# Variants of a minibinder against lichenan-specific phosphotransferase enzyme IIA

The target is the lichenan-specific phosphotransferase enzyme IIA component from Clostridium.

Target sequence: MEGMELIAFNIISNVGTAKSMGIQALIKGRGGNVEEAEKLLEDASVFMREGHKSHAQLIQEEAKGNKQELSLILMHAEDQLMASEIILSLAKEILYMQKEINDLKKK

Starting binder sequence: SNPYEIFIFILKFFNEAGILPPDQYEEMIELFENGTLDEILEKLEELIKEYQEKKFEDPENFELLKSFADILIAFYLVFKKEKNQ

Backbone model:
């Protein structure tokens, strides 16, 4: 049976992992391991997509008239979805800047 | 898709990231393979308490520790609901 707890878990786990992968990518890129950083961001995008798919289940249930009651864990899932999207978008830009900095250092 | 597969991958990721020590990682894997629901719930409660404190004790890793603690809590709620059915 798929309940609200499972949907919230799927959102939080996927987008929390994506966010954590984005943070690790920045650490790797600052340390000079740009290839591993790029792989982490690619993998993070997969987790972000899975998080969005789980979130879409809530939207589909509401459209069917099966509204979810508000709970702290579901509200947390929503705030983590947005936070992770922003962090991943920024991580991509920061990694690009890191690559530019690394290239300048090679002069 | 399968919450157990997702959670196992997450345990591996946080172990490789240096957040979940190898002994805790191995213990969690053993519990998922051979443990009872009650044993899993008890261990999750222990880890949640530990990582809720740990994130404030290690500010350099705050976001990773917070993410792991949040995932533990969310997964605990899934298992708790299964027990109460």
């Amino acid at each position: 049976m798929e309940g609200m707890e499972l949907i919230a878990f799927n959102i939080i786990s996927n987008v929390g992992t994506a966010k954590s992968m984005g943070i690790q990518a920045l650490i790797k890129g600052r340390g000079g391991n740009v290839e591993e950083a790029e792989k982490l961001l690619e993998d993070a995008s997969v987790f972000m997509r899975e998080g969005h798919k789980s979130h879409a289940q809530l939207i589909q249930e509401e459209a069917k008239g099966n509204k979810q009651e508000l709970s702290l864990i579901l509200m947390h899932a929503e705030d983590q979805l947005m936070a992770s999207e922003i962090i991943l978008s920024l991580a991509k830009e920061i990694l690009y800047m890191q690559k530019e900095i690394n290239d300048l250092k090679k002069k | 898709s399968n919450p157990y597969e997702i959670f196992i991958f997450i345990l591996k990721f946080f172990n490789e990231a240096g957040i979940l020590p190898p002994d805790q990682y191995e213990e969690m894997i053993e519990l998922f393979e051979n443990g009872t629901l009650d044993e899993i719930l008890e261990k999750l409660e222990e880890l949640i308490k530990e990582y809720q404190e740990k994130k404030f004790e290690d500010p350099e890793n705050f976001e990773l520790l917070k993410s792991f603690a949040d995932i533990l809590i969310a997964f605990y709620l899934v298992f708790k609901k299964e027990k109460n059915q």

All structures and binding outcomes described here are computational predictions, with no laboratory measurement behind them.

(1) D70N replaces binder Asp70, a helix 4 residue that rests against target His76 and hydrogen bonds to it. The variant's predicted binding underperforms that of the starting design, which remains the incumbent, the best design so far. The mutant cannot be placed reliably on the target, so its contacts are unknown. A carboxylate may be a better partner for this histidine than a neutral amide.

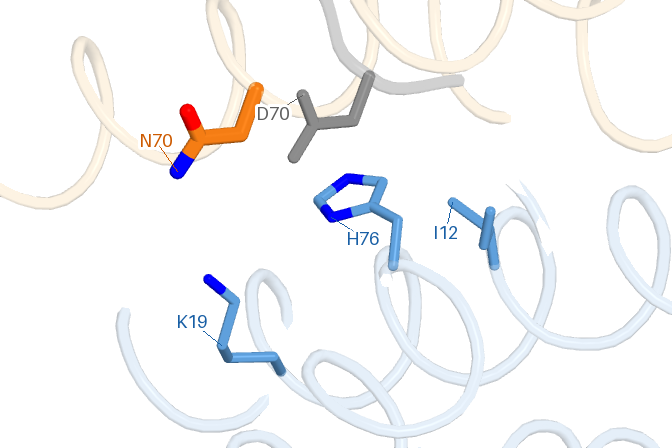
Binder mutation D70N, with the old side chain in gray, the new one in orange and target Ile12, Lys19 and His76 in blue. Each close-up shows one of several predicted models, with close polar atoms joined by dashes; the text goes by what most predictions agree on, which may be fewer bonds.

(2) I6T+S67D alters binder Ile6 in helix 1, which grazes target Asn10, Ser13 and Asn14, and binder Ser67 in helix 4, which hydrogen bonds to target Lys19 and Ser20. For modelled binding, the pair is beneficial and is carried forward. Thr6 lies against target Phe9, while Asp67 contacts target Gly16, forms a salt bridge with Lys19 and keeps the bond to Ser20. Binder Phe9 loses contact with target Met21. The new charge pairing plausibly helps, but this candidate cannot separate the two mutations.

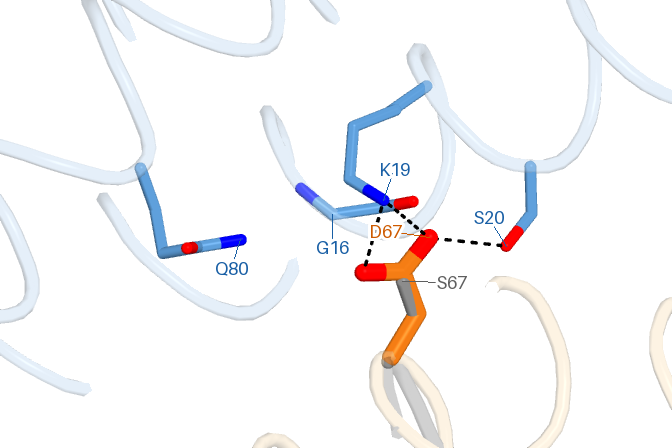
Binder mutation S67D beside target Gly16, Lys19, Ser20 and Gln80.

(3) I10A shortens binder Ile10, which projects from helix 1 onto target Ser13. Computed against the incumbent, the outcome is positive for binding, and the mutation is kept. Ala10 only brushes target Ser13 and Thr17, and binder Phe13 now reaches target Thr17. Removing a bulky hydrophobic group opposite these small polar residues may let the helix settle more comfortably.

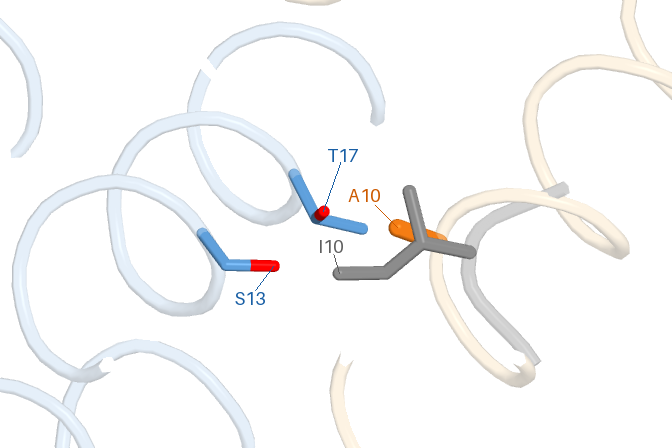
Binder mutation I10A with target Ser13 and Thr17.

(4) F9K puts a charged side chain in place of binder Phe9, which leans from helix 1 against target Phe47. The predicted outcome for engagement of the target is essentially no change, and the incumbent stands. Lys9 also lies against target Phe47, and binder Phe14 gains contact with target Thr17. The hydrocarbon stretch of lysine appears able to stand in for the ring.

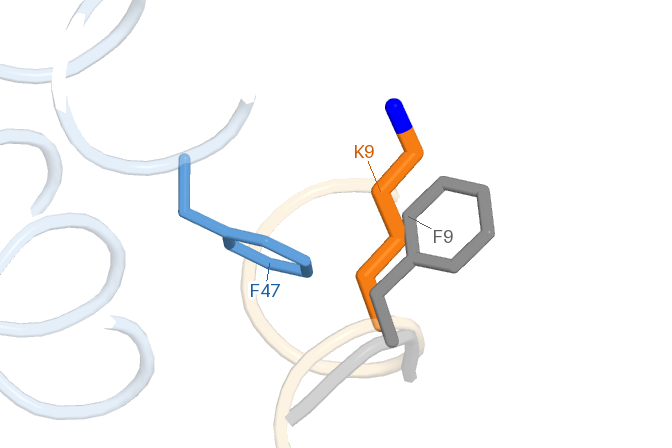
Binder mutation F9K next to target Phe47.

(5) F13Y adds a hydroxyl to binder Phe13, a helix 1 residue seated on target Thr17, Ser20 and Met21. The variant's modelled binding falls short of the incumbent's, so phenylalanine stays. Tyr13 preserves that packing and hydrogen bonds to the backbone of target Ser20 and Met21. These bonds may not repay the cost of taking the hydroxyl out of water and fitting it into the interface.

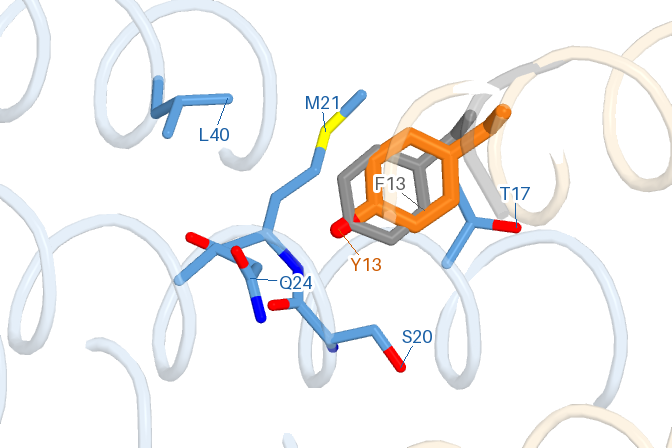
Binder mutation F13Y among target Thr17, Ser20, Met21, Gln24 and Leu40.

(6) D67N neutralizes binder Asp67, which forms a salt bridge with target Lys19 and a hydrogen bond with Ser20. For predicted binding, the mutation is harmful and is dropped. Asn67 hydrogen bonds to the same target residues but offers no charge, and the salt bridge from binder Glu63 to target Lys19 also disappears. Because asparagine and aspartate are nearly alike in shape, the comparison suggests that negative charge matters here.

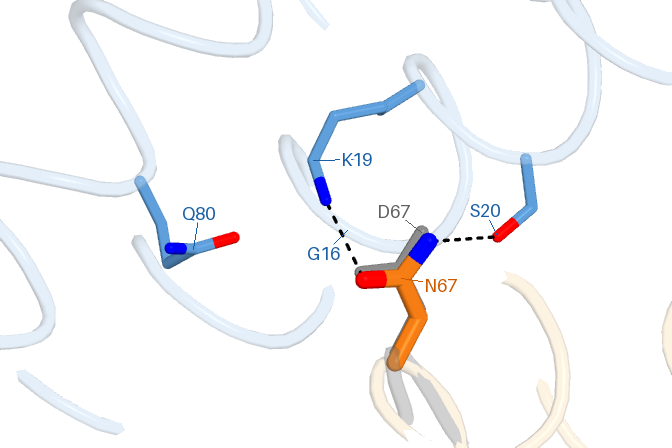
Binder mutation D67N with target Gly16, Lys19, Ser20 and Gln80.

(7) F13P substitutes proline for binder Phe13, whose ring covers target Thr17, Ser20 and Met21. Computed against the incumbent, the outcome is strongly negative for binding, and the candidate is set aside. Pro13 touches target Thr17 and Met21 but no longer Ser20. Proline offers much less surface and lacks the backbone amide hydrogen that helices use, so it may also disturb helix 1.

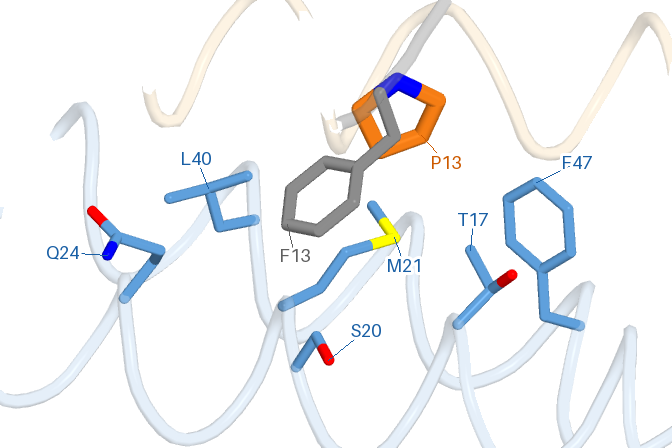
Binder mutation F13P near target Thr17, Ser20, Met21 and Phe47.

(8) S1L changes binder Ser1, which lies in the N-terminal loop and has no persistent contact with the target in the incumbent. The predicted outcome for engagement is a loss, and serine is retained. Leu1 finds no lasting partner either, so the contacts do not explain the result.

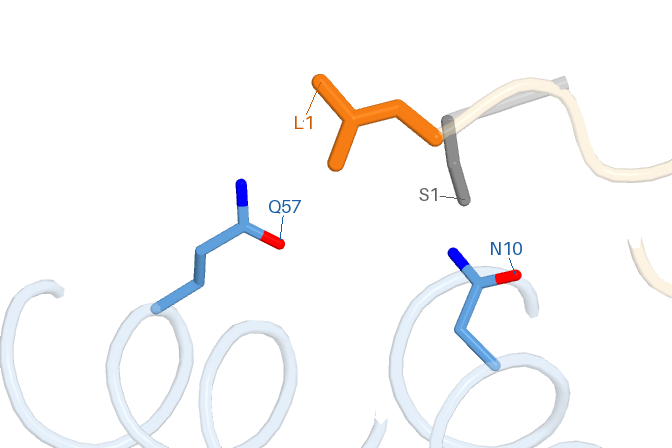
Binder mutation S1L with target Asn10 and Gln57.

(9) F79I replaces binder Phe79, a helix 4 residue without a consistent partner on the target. The variant's predicted binding outperforms the incumbent's, and it becomes the new incumbent. Ile79 likewise stays off the interface. Binder Lys66 is no longer close to the like-charged target Lys19, and binder Lys81 loses its packing against target Glu5. An adjustment of helix 4 that eases repulsion is possible, although the evidence is indirect.

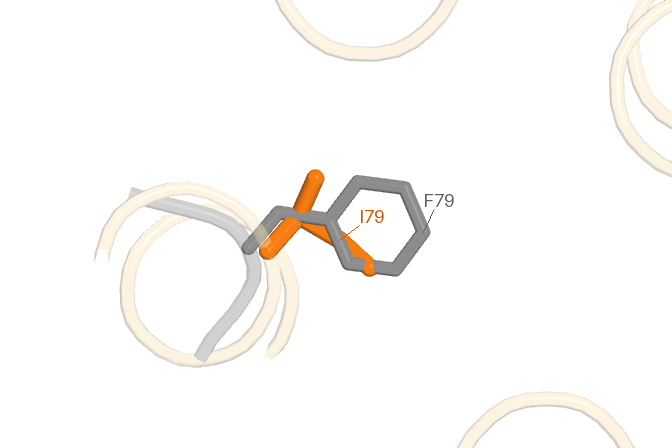
Binder mutation F79I, with no target residue near enough to be drawn.

(10) D67K+A74L changes two helix 4 residues. Binder Asp67 pairs with target Lys19 and hydrogen bonds to Ser20 and Gln80, while binder Ala74 nestles against target Phe9 and Ile12. For modelled binding, the combination is very harmful and is rejected. No dependable bound arrangement emerges. Lys67 could repel target Lys19 and Leu74 could crowd a close fit, but their separate shares are unknown.

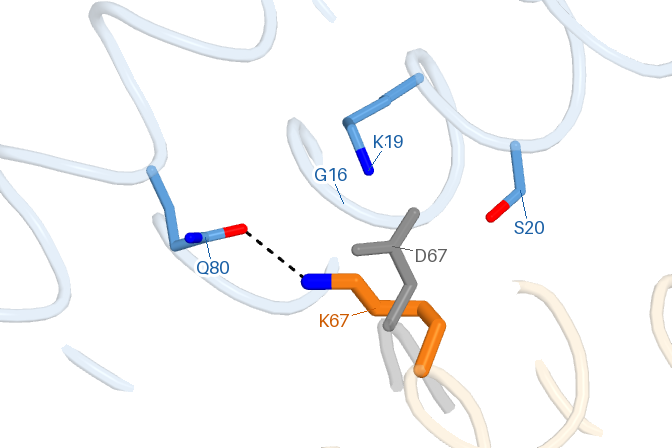
Binder mutation D67K beside target Gly16, Lys19, Ser20 and Gln80.

(11) I8K+K66E alters binder Ile8 in helix 1, which has no regular target contact, and binder Lys66 in helix 4, which skims target His76 and Gln80. Computed against the incumbent, the outcome is about flat for binding, and neither mutation is kept. Neither new side chain engages the target consistently. Binder Lys81 regains its packing against target Glu5, while binder Asp67 loses its bond to target Gln80. Both positions seem peripheral, though opposing effects could cancel.

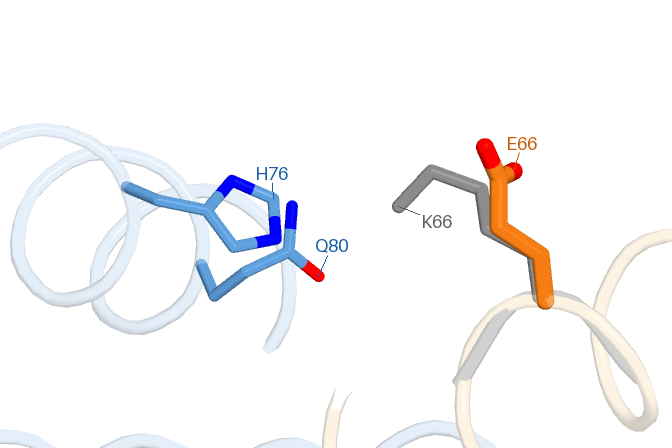
Binder mutation K66E with target His76 and Gln80.

(12) F9P introduces proline into helix 1 at binder Phe9, the partner of target Phe47. The predicted outcome for engagement is an improvement, and the mutation is carried forward. Pro9 still meets target Phe47. Binder Thr6 gains a hydrogen bond to target Asn10, and binder Phe14 and Ala74 gain contacts with target Thr17 and Ile73, respectively. As with lysine here, the aromatic ring seems dispensable, and proline may reshape the helix in a way that seats other residues better.

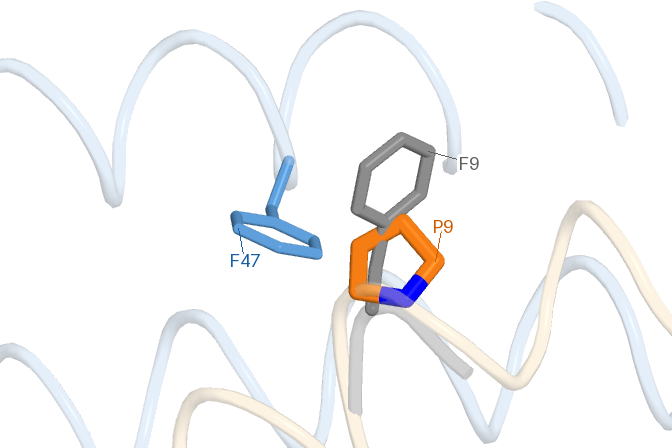
Binder mutation F9P next to target Phe47.

(13) D67E adds a methylene to binder Asp67, which bonds with target Lys19, Ser20 and Gln80. The variant's modelled binding underperforms the incumbent's, and aspartate stays. Glu67 touches target Gly16 and keeps the Lys19 salt bridge and Gln80 hydrogen bond, but loses the bond to Ser20. Binder Glu63 loses its salt bridge to target Lys19, and binder Phe14 and Ala74 give up their newly gained contacts. Charge alone is evidently insufficient, and the longer side chain probably fits less well.

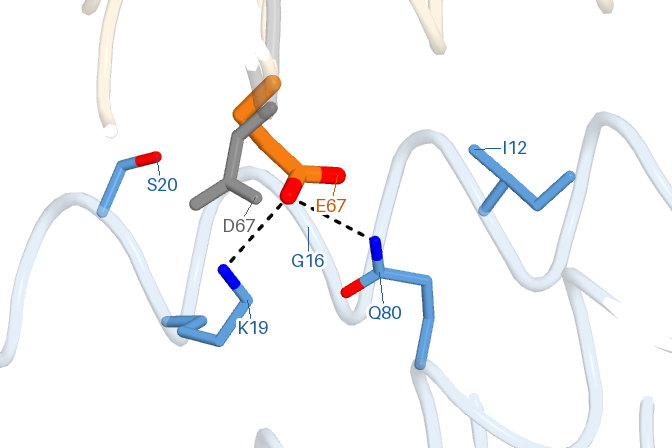
Binder mutation D67E among target Ile12, Gly16, Lys19, Ser20 and Gln80.

(14) V78I enlarges binder Val78, which sits in helix 4 against target Glu5, Leu6 and Phe9. For predicted binding, the mutation is harmful and is not adopted. Ile78 touches the same residues, but a hydrogen bond that the incumbent makes from its Ser1 backbone to target Glu2 is lost. The added bulk may nudge apart surfaces that valine already fills.

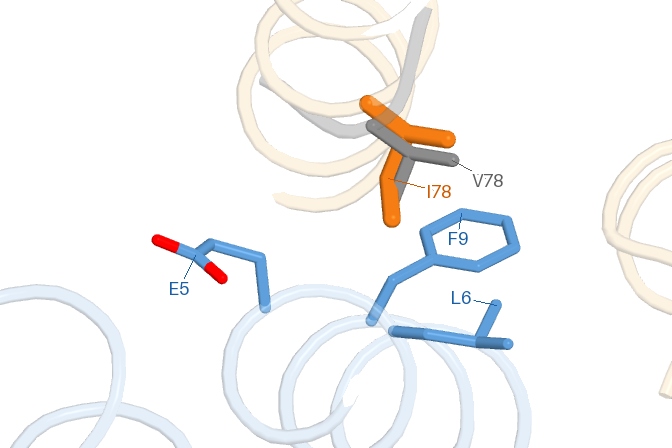
Binder mutation V78I with target Glu5, Leu6 and Phe9.

(15) A74V places a branched side chain at binder Ala74, whose methyl group meets target Phe9, Ile12 and Ile73. Computed against the incumbent, the outcome is negative for binding, and alanine remains. Val74 has the same partners and gains none. Space here is probably limited, which would also fit the candidate containing A74L, and valine is less favorable in a helix than alanine.

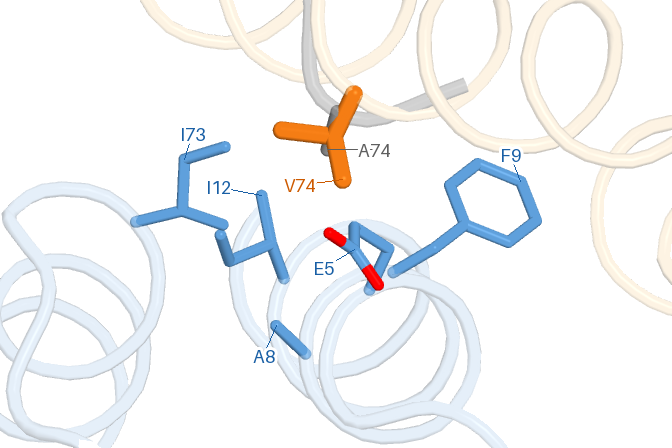
Binder mutation A74V among target Glu5, Ala8, Phe9, Ile12 and Ile73.

(16) F7L removes the aromatic ring of binder Phe7, a helix 1 residue in contact with target Phe9. The predicted outcome for engagement is no appreciable change, so the incumbent is retained. Leu7 maintains the contact, although binder Ser1 loses a hydrogen bond to target Asn10. Hydrophobic surface seems to matter more than aromaticity at this position.

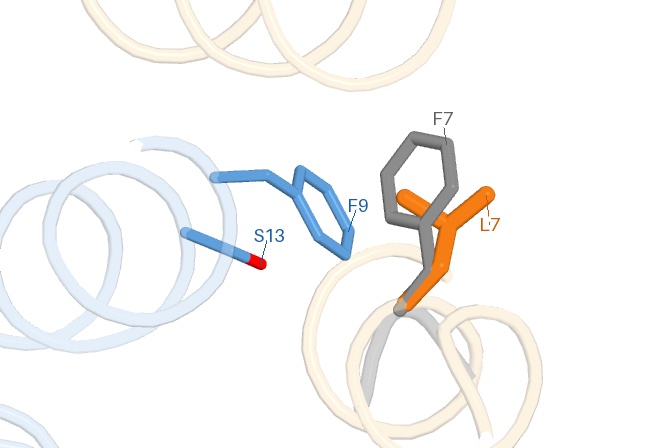
Binder mutation F7L beside target Phe9 and Ser13.

(17) F13M+V78E replaces binder Phe13, which lies on target Thr17, Ser20 and Met21, and binder Val78, which lies on target Glu5, Leu6 and Phe9. The variant's predicted binding falls far below the incumbent's, and both mutations are discarded. Met13 trades target Ser20 for Phe47. Glu78 retains only target Leu6, adding a hydrogen bond to its backbone. Binder Leu64 and Asp67 lose target Ser20, binder Glu63 loses target Ile23, and binder Lys66 again approaches target Lys19, although binder Ile71 gains target Gly16. An acid in a hydrophobic patch near target Glu5 is a plausible liability, as is losing the ring, but neither is tested alone.

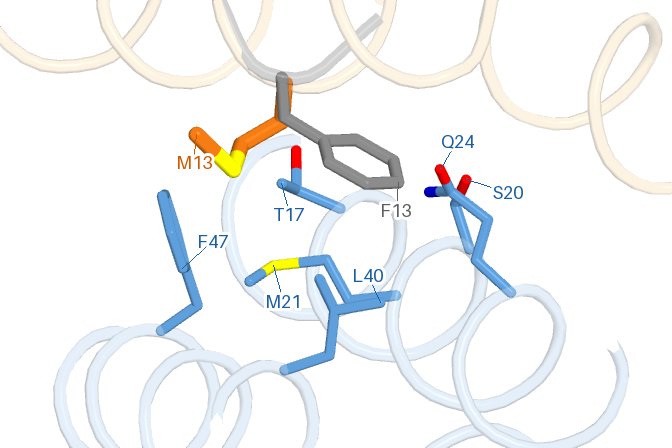
Binder mutation F13M near target Thr17, Ser20, Met21 and Phe47.

(18) F13Y is applied to the incumbent now carrying F79I and F9P, in which binder Phe13 still covers target Thr17, Ser20 and Met21. For modelled binding, the mutation is again harmful and is not kept. Tyr13 retains the packing and hydrogen bonds to target Gln24 as well as the backbone of Ser20 and Met21. The agreement between backgrounds suggests that this site prefers a plain nonpolar ring despite the available polar partners.

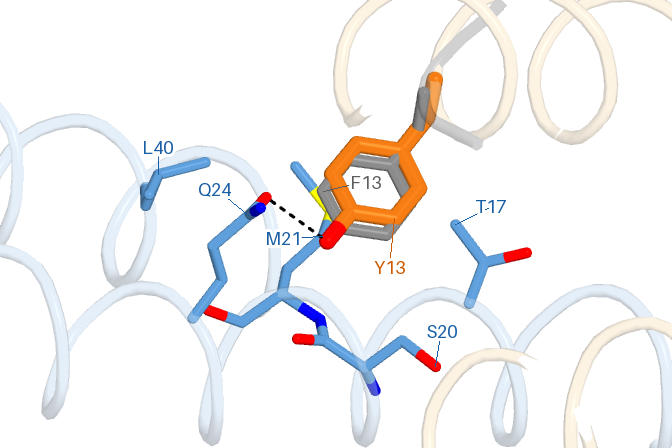
Binder mutation F13Y with target Thr17, Ser20, Met21, Gln24 and Leu40.

The best design overall is candidate 12, which carries I6T+F9P+I10A+S67D+F79I. Its predicted binding ranks far above that of the starting design, and its interface is modelled with confidence.

Final binder sequence: SNPYETFIPALKFFNEAGILPPDQYEEMIELFENGTLDEILEKLEELIKEYQEKKFEDPENFELLKDFADILIAFYLVIKKEKNQ

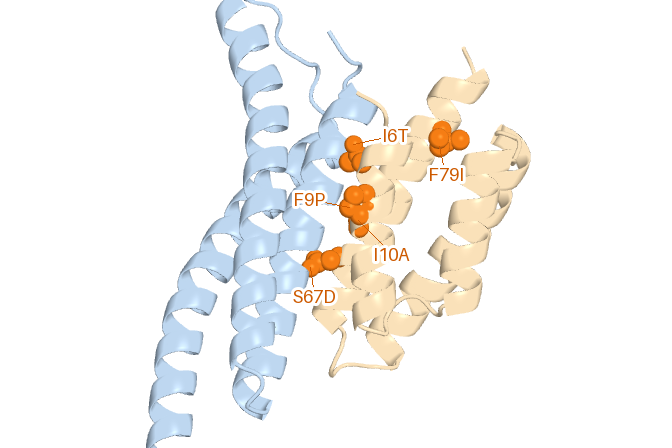
The final complex, with the target in pale blue, the binder in pale orange and side chains that differ from the start as orange spheres.

Against this target, the predictions favor a binder whose helices 1 and 4 combine close hydrophobic packing with precisely placed acids. Binder Pro3, Thr6, Phe7, Ala74, Phe75 and Val78 gather around target Phe9, with binder Ile71 and Leu77 extending the surface to target Ile12 and Ile73. Alanine at binder position 74 and valine at 78 are preferred to the larger residues tried, whereas 7 accepts leucine. Position 13 favors phenylalanine over target Thr17, Ser20 and Met21, and position 10 favors a small side chain. Proline at binder position 9 and isoleucine at 79 also help, perhaps indirectly.

Among polar contacts, the predictions favor aspartate at binder position 67, where both charge and length appear to suit target Lys19, Ser20 and Gln80, and aspartate at 70, facing target His76. Salt bridges from binder Glu63 to target Lys19 and from binder Lys81 to target Glu5 accompany these but are not tested directly. The predictions argue against neutralizing either aspartate, lengthening the one at 67, adding bulk at 74 or 78, placing leucine at 1, and using tyrosine or proline at 13.